# Nanobody swaps against an anti-sigma factor antagonist

The starting design is a nanobody that sets all three CDR loops against a largely helical face of an anti-sigma factor antagonist from Leptospiraceae. Every structure and binding outcome here is a prediction from a modeled interface, not a measurement.

Target: MDVQVKDDIRIIKFSGAILKVDSDEIEKELSKLTQSSVKKIILDLTKVHNICSTALGIFVATKRKLKPMNGDIKVIVVDEDLIQLFEITMLDKVFEIFPDLSAAMEGFQLDEEDSN

Starting design: QVQLVESGGGLVQAGASLRLSCAASGSISDVEIYNVGWYRQAPGKQRELVAAIIVVVEETNYADSVKGRFTISRDRAKNMVYLQMNSLKPEDTAVYYCNFRYEGDDKYQQSWGQGTQVTVSS

Here is the predicted structure of the unmutated complex.
């Protein structure tokens, strides 16, 4: 998992399969970000084809922690099976889903405009 | 296959409460349940989400129009899903449908109940 910084946004890129064994590291890294006053996270799942429920739970818990700080998580998903998973679970109603990084970053810009 | 039967609908006055029940049966132990929920359809309108439990992360999702008034819950041992509806309004009048979304036989599937009528008079 790779972390990139653009302005006040943290972009976390995953690849392959996100398994239960990966979840402790993911939770640790996301907790560091929320404790350090990071408010804007993009989960880049463009290279992901499988994700376990434990990791999804960590992402939802992180979104909850960001909400009182006026922050959010936005998600990039392109894999058809993963899109279908978000739809059938209704996680597409929990997260804003974007087709690419530009769209996700624009989503944060629009959120800033609405709050003003 | 998962079969769903709703019950608990009826005619009530505005401000009253109702509790809807959804009994699930069939091959429930053979499937992985991802989502359970309640939808409603008023005459001349599209079916809309009312409330759902996102089972994979154990979170609830509510339509804005029912937040604070309706509560979805689940009894896994009894294969029941409930919708507690408080402070009912005439605008809540609709046929209410239970929905399960699951994976069985390596396919994503849904099951719907036949619906139960809720009518709220002013």
């Amino acid at each position: 998992m790779d972390v990139q910084v653009k302005d006040d946004i943290r972009i976390i890129k995953f690849s392959g399969a996100i398994l239960k064994v990966d979840s402790d590291e993911i939770e640790k890294e996301l907790s560091k970000l929320t404790q350090s006053s990071v408010k804007k996270i993009i989960l880049d799942l463009t290279k992901v084809h499988n994700i376990c429920s434990t990791a999804l739970g960590i992402f939802v818990a992180t979104k909850r922690k960001l909400k009182p700080m006026n922050g959010d998580i936005k998600v990039i998903v392109v894999d058809e099976d993963l899109i279908q998973l978000f739809e059938i679970t209704m996680l597409d109603k929990v997260f804003e889903i974007f087709p690419d990084l530009s769209a996700a970053m624009e989503g944060f810009q629009l959120d800033e405009e609405d709050s003003n | 296959q998962v079969q769903l039967v709703e019950s608990g609908g009826g005619l009530v006055q505005a401000g009253a409460s109702l509790r809807l029940s959804c009994a699930a049966s069939g091959s429930i132990s053979d499937v992985e349940i991802y989502n359970v929920g309640w939808y409603r359809q008023a005459p001349g309108k599209q079916r809309e989400l009312v409330a759902a439990i996102i089972v994979v992360v154990e979170e609830t999702n509510y339509a804005d129009s029912v937040k604070g008034r309706f509560t979805i819950s689940r009894d896994r041992a009894k294969n029941m899903v409930y919708l507690q509806m408080n402070s009912l309004k005439p605008e809540d009048t609709a046929v209410y449908y239970c929905n399960f979304r699951y994976e069985g036989d390596d396919k994503y599937q849904q099951s719907w109940g036949q619906g139960t009528q809720v009518t709220v008079s002013s």

Numbering is sequential along each chain, not by an antibody scheme. The binder's Asn35, Ala52, Ile54 and Arg101 surround Met90, in a target loop. Binder Tyr34 and Tyr108 cover target Ile88, while binder Val57 and Glu59 reach target Val60 and Arg64, respectively. Each mutant is built on and compared with the reference, the best design so far.

## I54R and Y108L

Binder Ile54 touches target Met90 and Leu91, and binder Tyr108 touches target Gln84 and Ile88. After I54R and Y108L, the binder is predicted to lose affinity, and the reference stands. The mutant cannot be placed reliably. Charge among hydrophobic groups, loss of the ring, or both could be responsible.

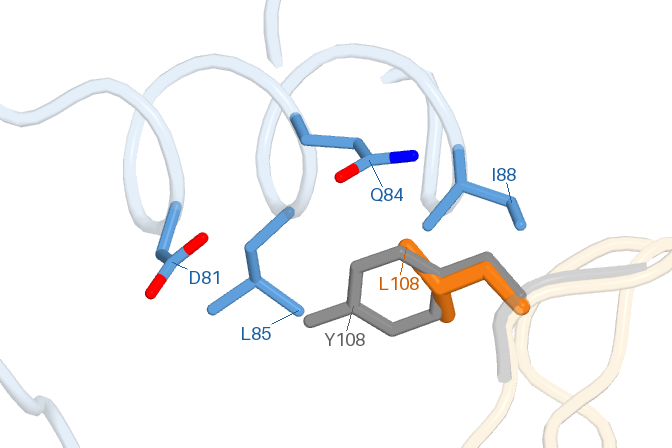
Y108L on the reference pose (old side chain gray, new orange), with target Gln84, Leu85 and Ile88 in blue. Dashes in these pictures mark polar contacts in a single prediction; some don't hold up in repeat predictions, and the text doesn't count them.

## I54E and V56I

In CDR2, Ile54 rests against target Met90 and Leu91, and Val56 against target Thr89. With I54E and V56I, predicted binding weakens, and neither is kept. No dependable pose emerges. Burying a carboxylate is a plausible cost, though this mutant does not separate the swaps.

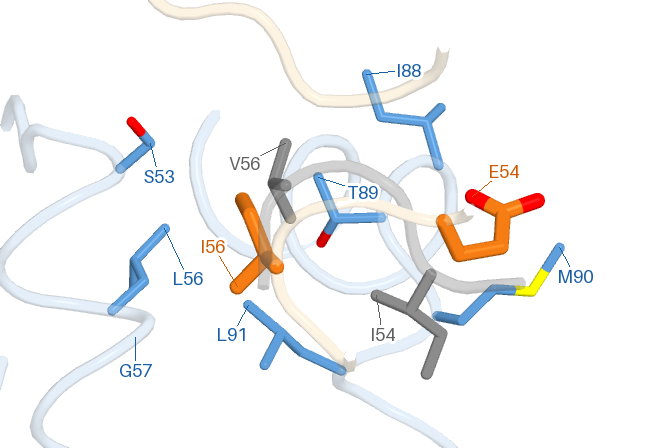
I54E and V56I near target Leu56, Thr89, Met90 and Leu91.

## N35Y

Asn35 in CDR1 hydrogen-bonds to the target's Thr89 backbone and touches its Met90. The computed binding call for N35Y is a loss, so it is dropped. Its contacts are uncertain, but the ring may be too bulky here.

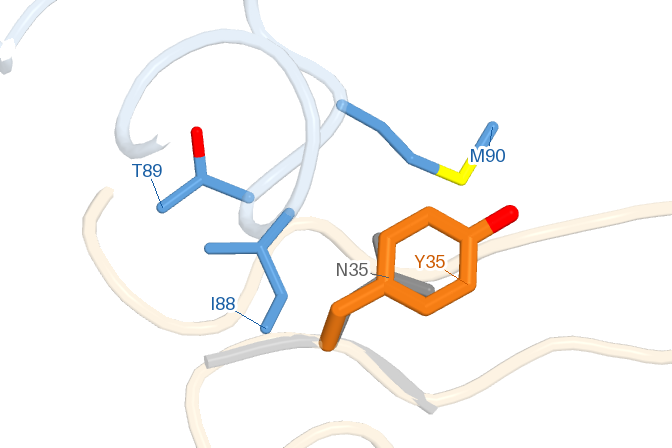
N35Y on the reference pose, with target Ile88, Thr89 and Met90.

## A52I

The methyl of Ala52 in CDR2 meets target Met90. After A52I, affinity is expected to fall below the reference, so alanine stays. The model settles on no clear arrangement; a larger, branched side chain may crowd the methionine.

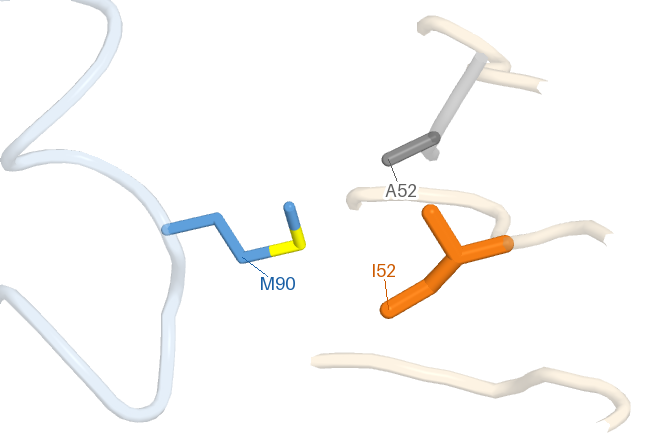
A52I beside target Met90.

## E59D and Y108T

Binder Glu59 forms a salt bridge with target Arg64, while binder Tyr108 covers target Gln84 and Ile88. With E59D and Y108T, modeled binding weakens, and both are discarded. The pose is uncertain. Both side chains become shorter, so either might fall short of its partners.

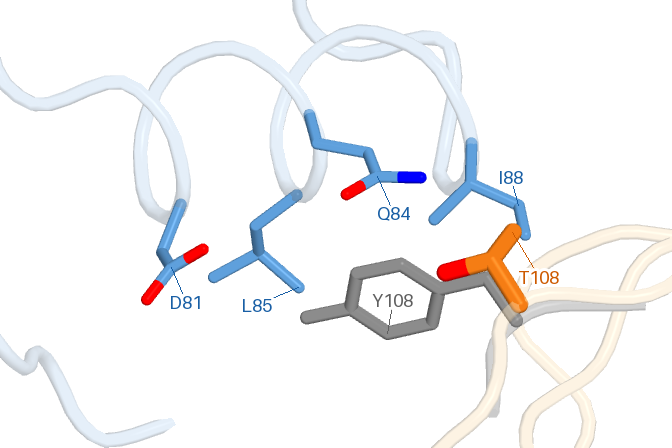
Y108T on the reference pose, with target Gln84, Leu85 and Ile88.

## N35D

This swap makes an acid of binder Asn35, which touches target Met90 and hydrogen-bonds to the Thr89 backbone. The predicted call for N35D is a loss, leaving the reference unchanged. There is no trustworthy pose to inspect, but aspartate lacks the amide's hydrogen-bond donor, and its charge may be costly to bury.

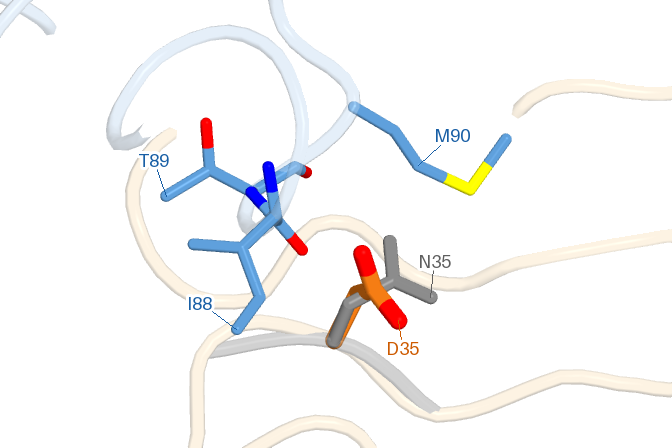
N35D on the reference pose, with target Ile88, Thr89 and Met90.

## I54V

Valine trims one carbon from binder Ile54, which lies against target Met90 and Leu91. After I54V, the binder is predicted to lose affinity, so isoleucine stays. The new contacts are unresolved. Since even this conservative swap costs something, the position probably depends on fit as well as hydrophobicity.

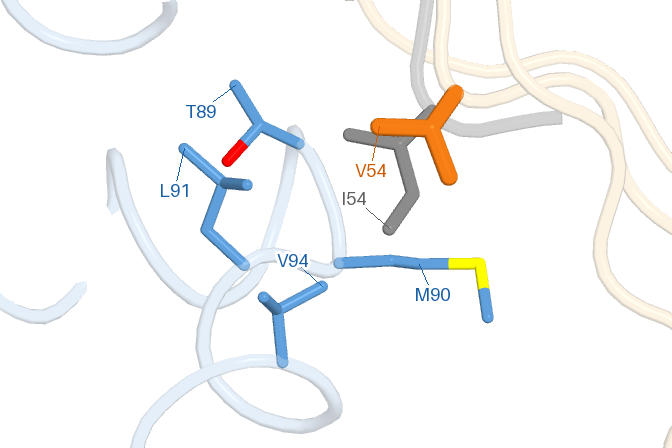
I54V among target Thr89, Met90, Leu91 and Val94.

## N35K and E59L

Binder Asn35 meets target Thr89 and Met90, and binder Glu59 pairs with target Arg64. With N35K and E59L, computed binding weakens, and the pair is set aside. Placement is unreliable. A long, charged lysine may suit the site poorly, and leucine cannot form a salt bridge, but their effects are not separated.

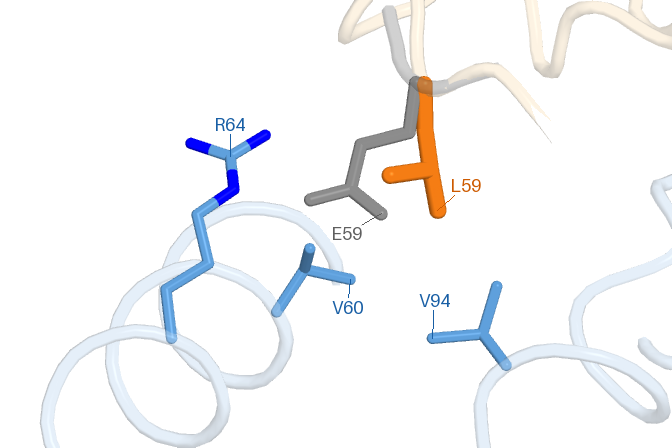
E59L on the reference pose, with target Val60, Arg64 and Val94.

## R101H

Arg101 in CDR3 hydrogen-bonds to the target's Glu87 backbone and lies along its Ile88 and Met90. The modeled call for R101H is a loss, so arginine remains. The complex is poorly defined; histidine probably lacks the reach to do both jobs.

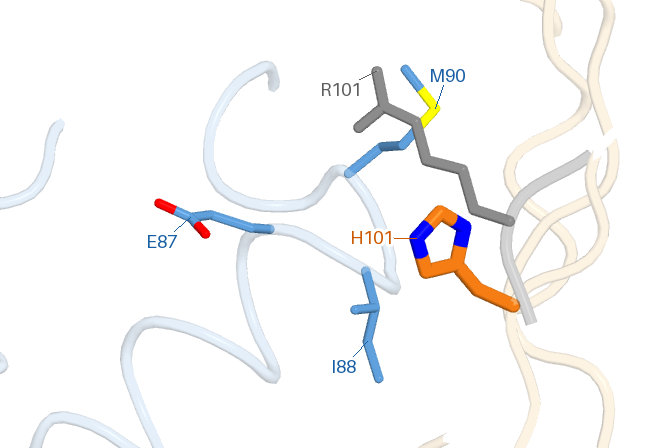
R101H with target Glu87, Ile88 and Met90.

## V57R and Y108P

Binder Val57 nestles against target Leu56, Gly57, Val60 and Leu91, and binder Tyr108 against target Gln84 and Ile88. After V57R and Y108P, expected affinity drops, and neither is carried forward. No firm pose results. Arginine may be too large for that patch, and proline could distort CDR3.

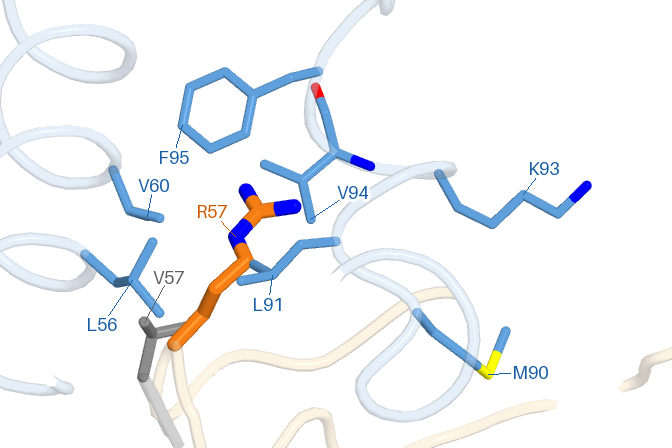
V57R on the reference pose, with target Leu56, Val60, Leu91 and Val94.

## Y108L

Here leucine replaces binder Tyr108, the partner of target Gln84 and Ile88, with no accompanying swap. With Y108L alone, predicted binding weakens, and tyrosine stays. The geometry is uncertain, but the result suggests that hydrophobicity alone cannot replace the ring.

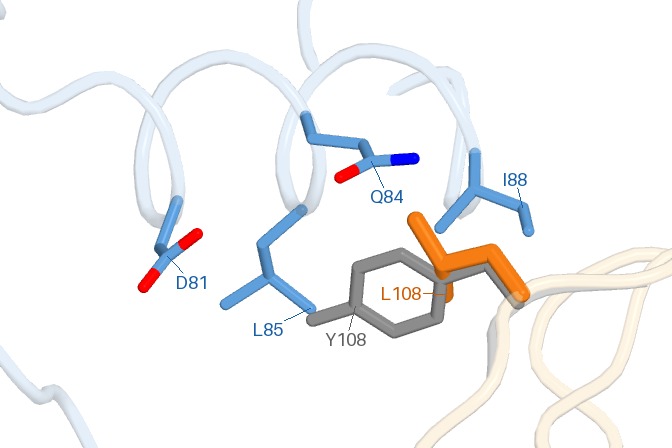
Y108L on the reference pose, with target Asp81, Gln84, Leu85 and Ile88.

## Y108M

Methionine puts a flexible chain where binder Tyr108 meets target Gln84 and Ile88. The computed call for Y108M is a loss, and the reference stands. Again the binder has no reliable placement. Tyrosine's broad, flat face may cover this helix better than any replacement tried.

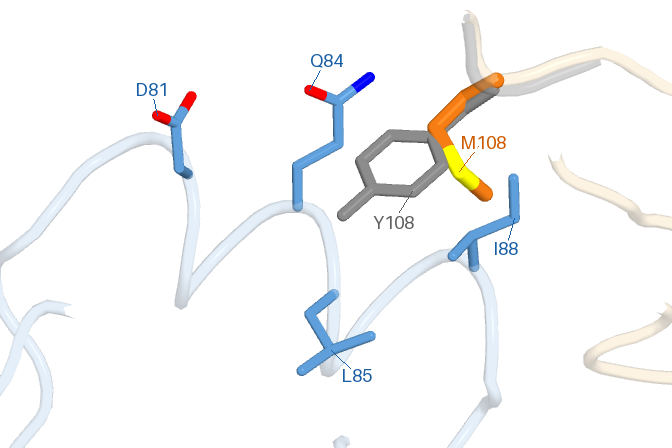
Y108M on the reference pose, with target Gln84, Leu85 and Ile88.

## V57A

Alanine shortens Val57 in CDR2, which contacts target Leu56, Gly57, Val60 and Leu91. After V57A, the binder is predicted to gain greatly in affinity, and this mutant becomes the reference.

Of those partners, binder Ala57 keeps only Val60, but its backbone now hydrogen-bonds to target Arg64. The smaller side chain probably lets the loop settle where its main chain can meet the arginine. Touching more residues does not necessarily mean fitting better.

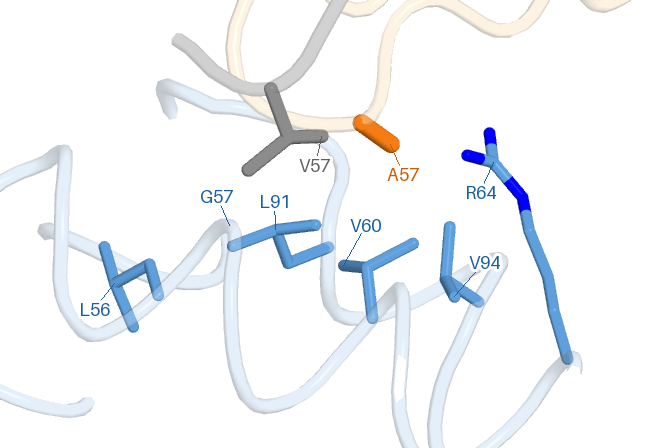
V57A with target Leu56, Val60, Arg64 and Leu91.

## V56I

In the new reference, binder Val56 touches target Leu56 and Leu91. With V56I, modeled binding improves, and the swap joins V57A in the reference.

Isoleucine keeps both partners and adds target Ser53 and Thr89, so the extra carbon likely fills spare room. Elsewhere, binder Asn35 gains a hydrogen bond to the target's Ile88 backbone, and binder Glu59 stops resting against target Arg64. The earlier loss with I54E and V56I now points toward the glutamate, although that mutant also lacked V57A.

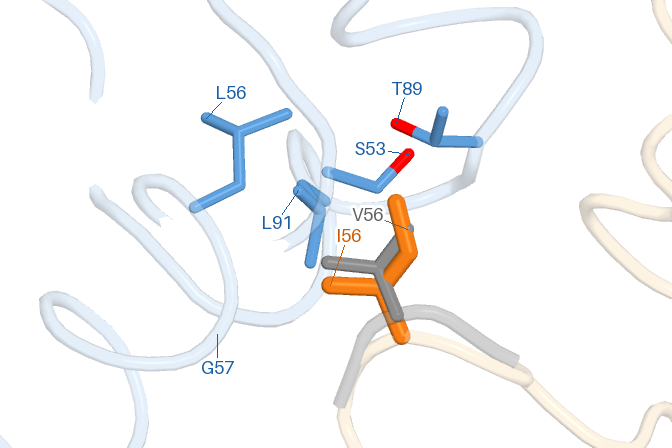
V56I with target Ser53, Leu56, Thr89 and Leu91.

## Q109E

Gln109 in CDR3 only grazes target Ile88. The predicted call for Q109E is essentially no change, so glutamine stays. Glutamate makes no lasting target contact, which suggests that this position contributes little.

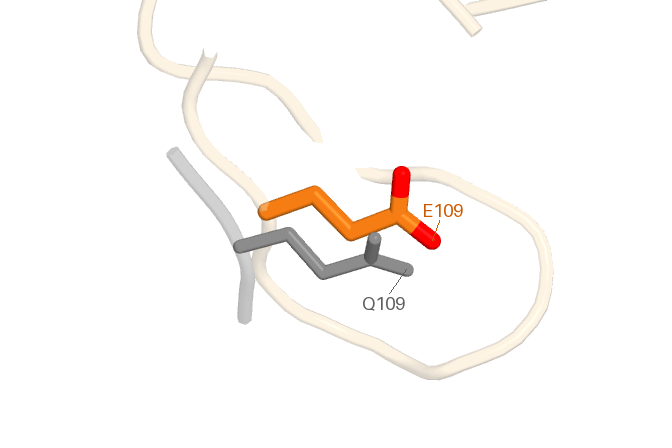
Q109E, with no target residue near enough to draw.

## N35A and Q110E

Binder Asn35 now hydrogen-bonds to the target's Ile88 backbone and touches its Met90, while Gln110 in CDR3 has no consistent target partner. After N35A and Q110E, affinity is expected to rise, and both enter the reference.

Binder Ala35 gives up the hydrogen bond but still meets target Met90. Binder Glu110 leans on target Ile88, and binder Arg101 regains contact with target Met90. Alanine may leave more room around the methionine, and glutamate's methylenes may add packing. Neither swap is tested alone, so the credit belongs to the pair.

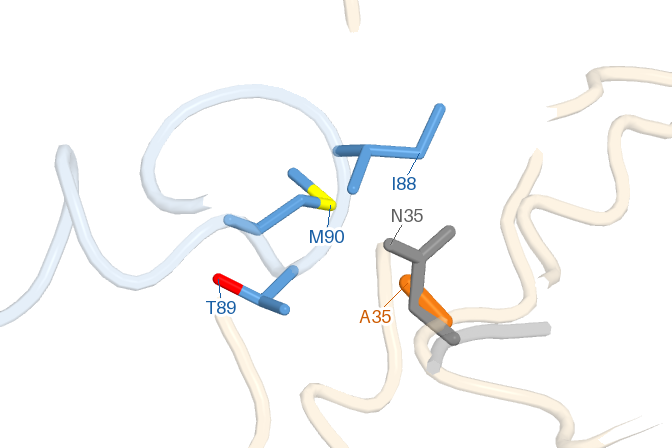
N35A with target Ile88, Thr89 and Met90.

## Y34M

Tyr34 in CDR1 lies over target Ile88 and Thr89. With Y34M, predicted binding holds roughly steady, and the reference keeps tyrosine.

Methionine retains target Thr89 and trades Ile88 for Ser53, which loses its hydrogen bond with binder Glu32. Binder Ile56 exchanges target Thr89 for Gly57, binder Ala57 exchanges target Val60 for Val94, and binder Glu59 also reaches Val94. These gains and losses appear to cancel.

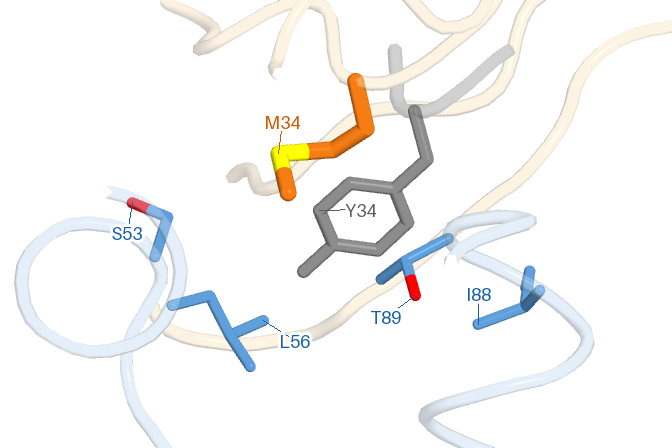
Y34M with target Ser53, Leu56, Ile88 and Thr89.

## The final design: N35A, V56I, V57A and Q110E

The best design has a confidently modeled interface and is predicted to bind far better than the start.

Final design: QVQLVESGGGLVQAGASLRLSCAASGSISDVEIYAVGWYRQAPGKQRELVAAIIVIAEETNYADSVKGRFTISRDRAKNMVYLQMNSLKPEDTAVYYCNFRYEGDDKYQESWGQGTQVTVSS

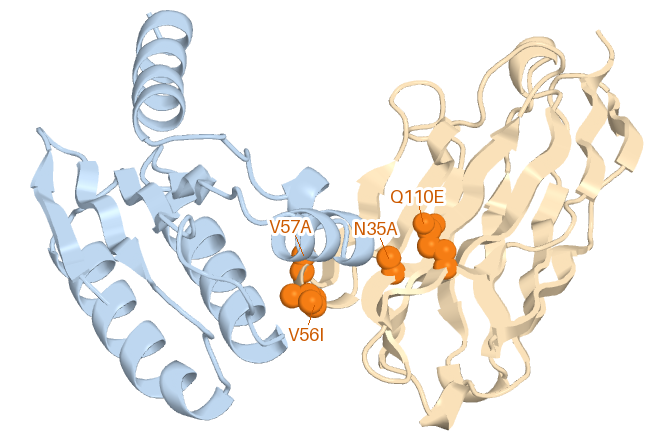
The final complex, target pale blue and binder pale orange, with N35A, V56I, V57A and Q110E as orange spheres.

The predictions favor a close, mostly nonpolar fit around target Met90, supplied by binder Ala35, Ala52, Ile54 and framework Leu49. Binder Arg101 completes it with a long side chain that also hydrogen-bonds to the target's Glu87 backbone. Over target Ile88, they favor the aromatic binder Tyr108, accompanied by Tyr34 and Glu110. In CDR2, they favor isoleucine at 56 to fill space near target Leu56 and Leu91, and a small alanine at 57, whose backbone meets target Arg64.

Binder position 34 tolerates methionine, and 109 tolerates glutamate. The predictions argue against bulk at 35 or 52, charge at 35 and probably 54, shorter side chains at 54 or 101, and removing the ring at 108.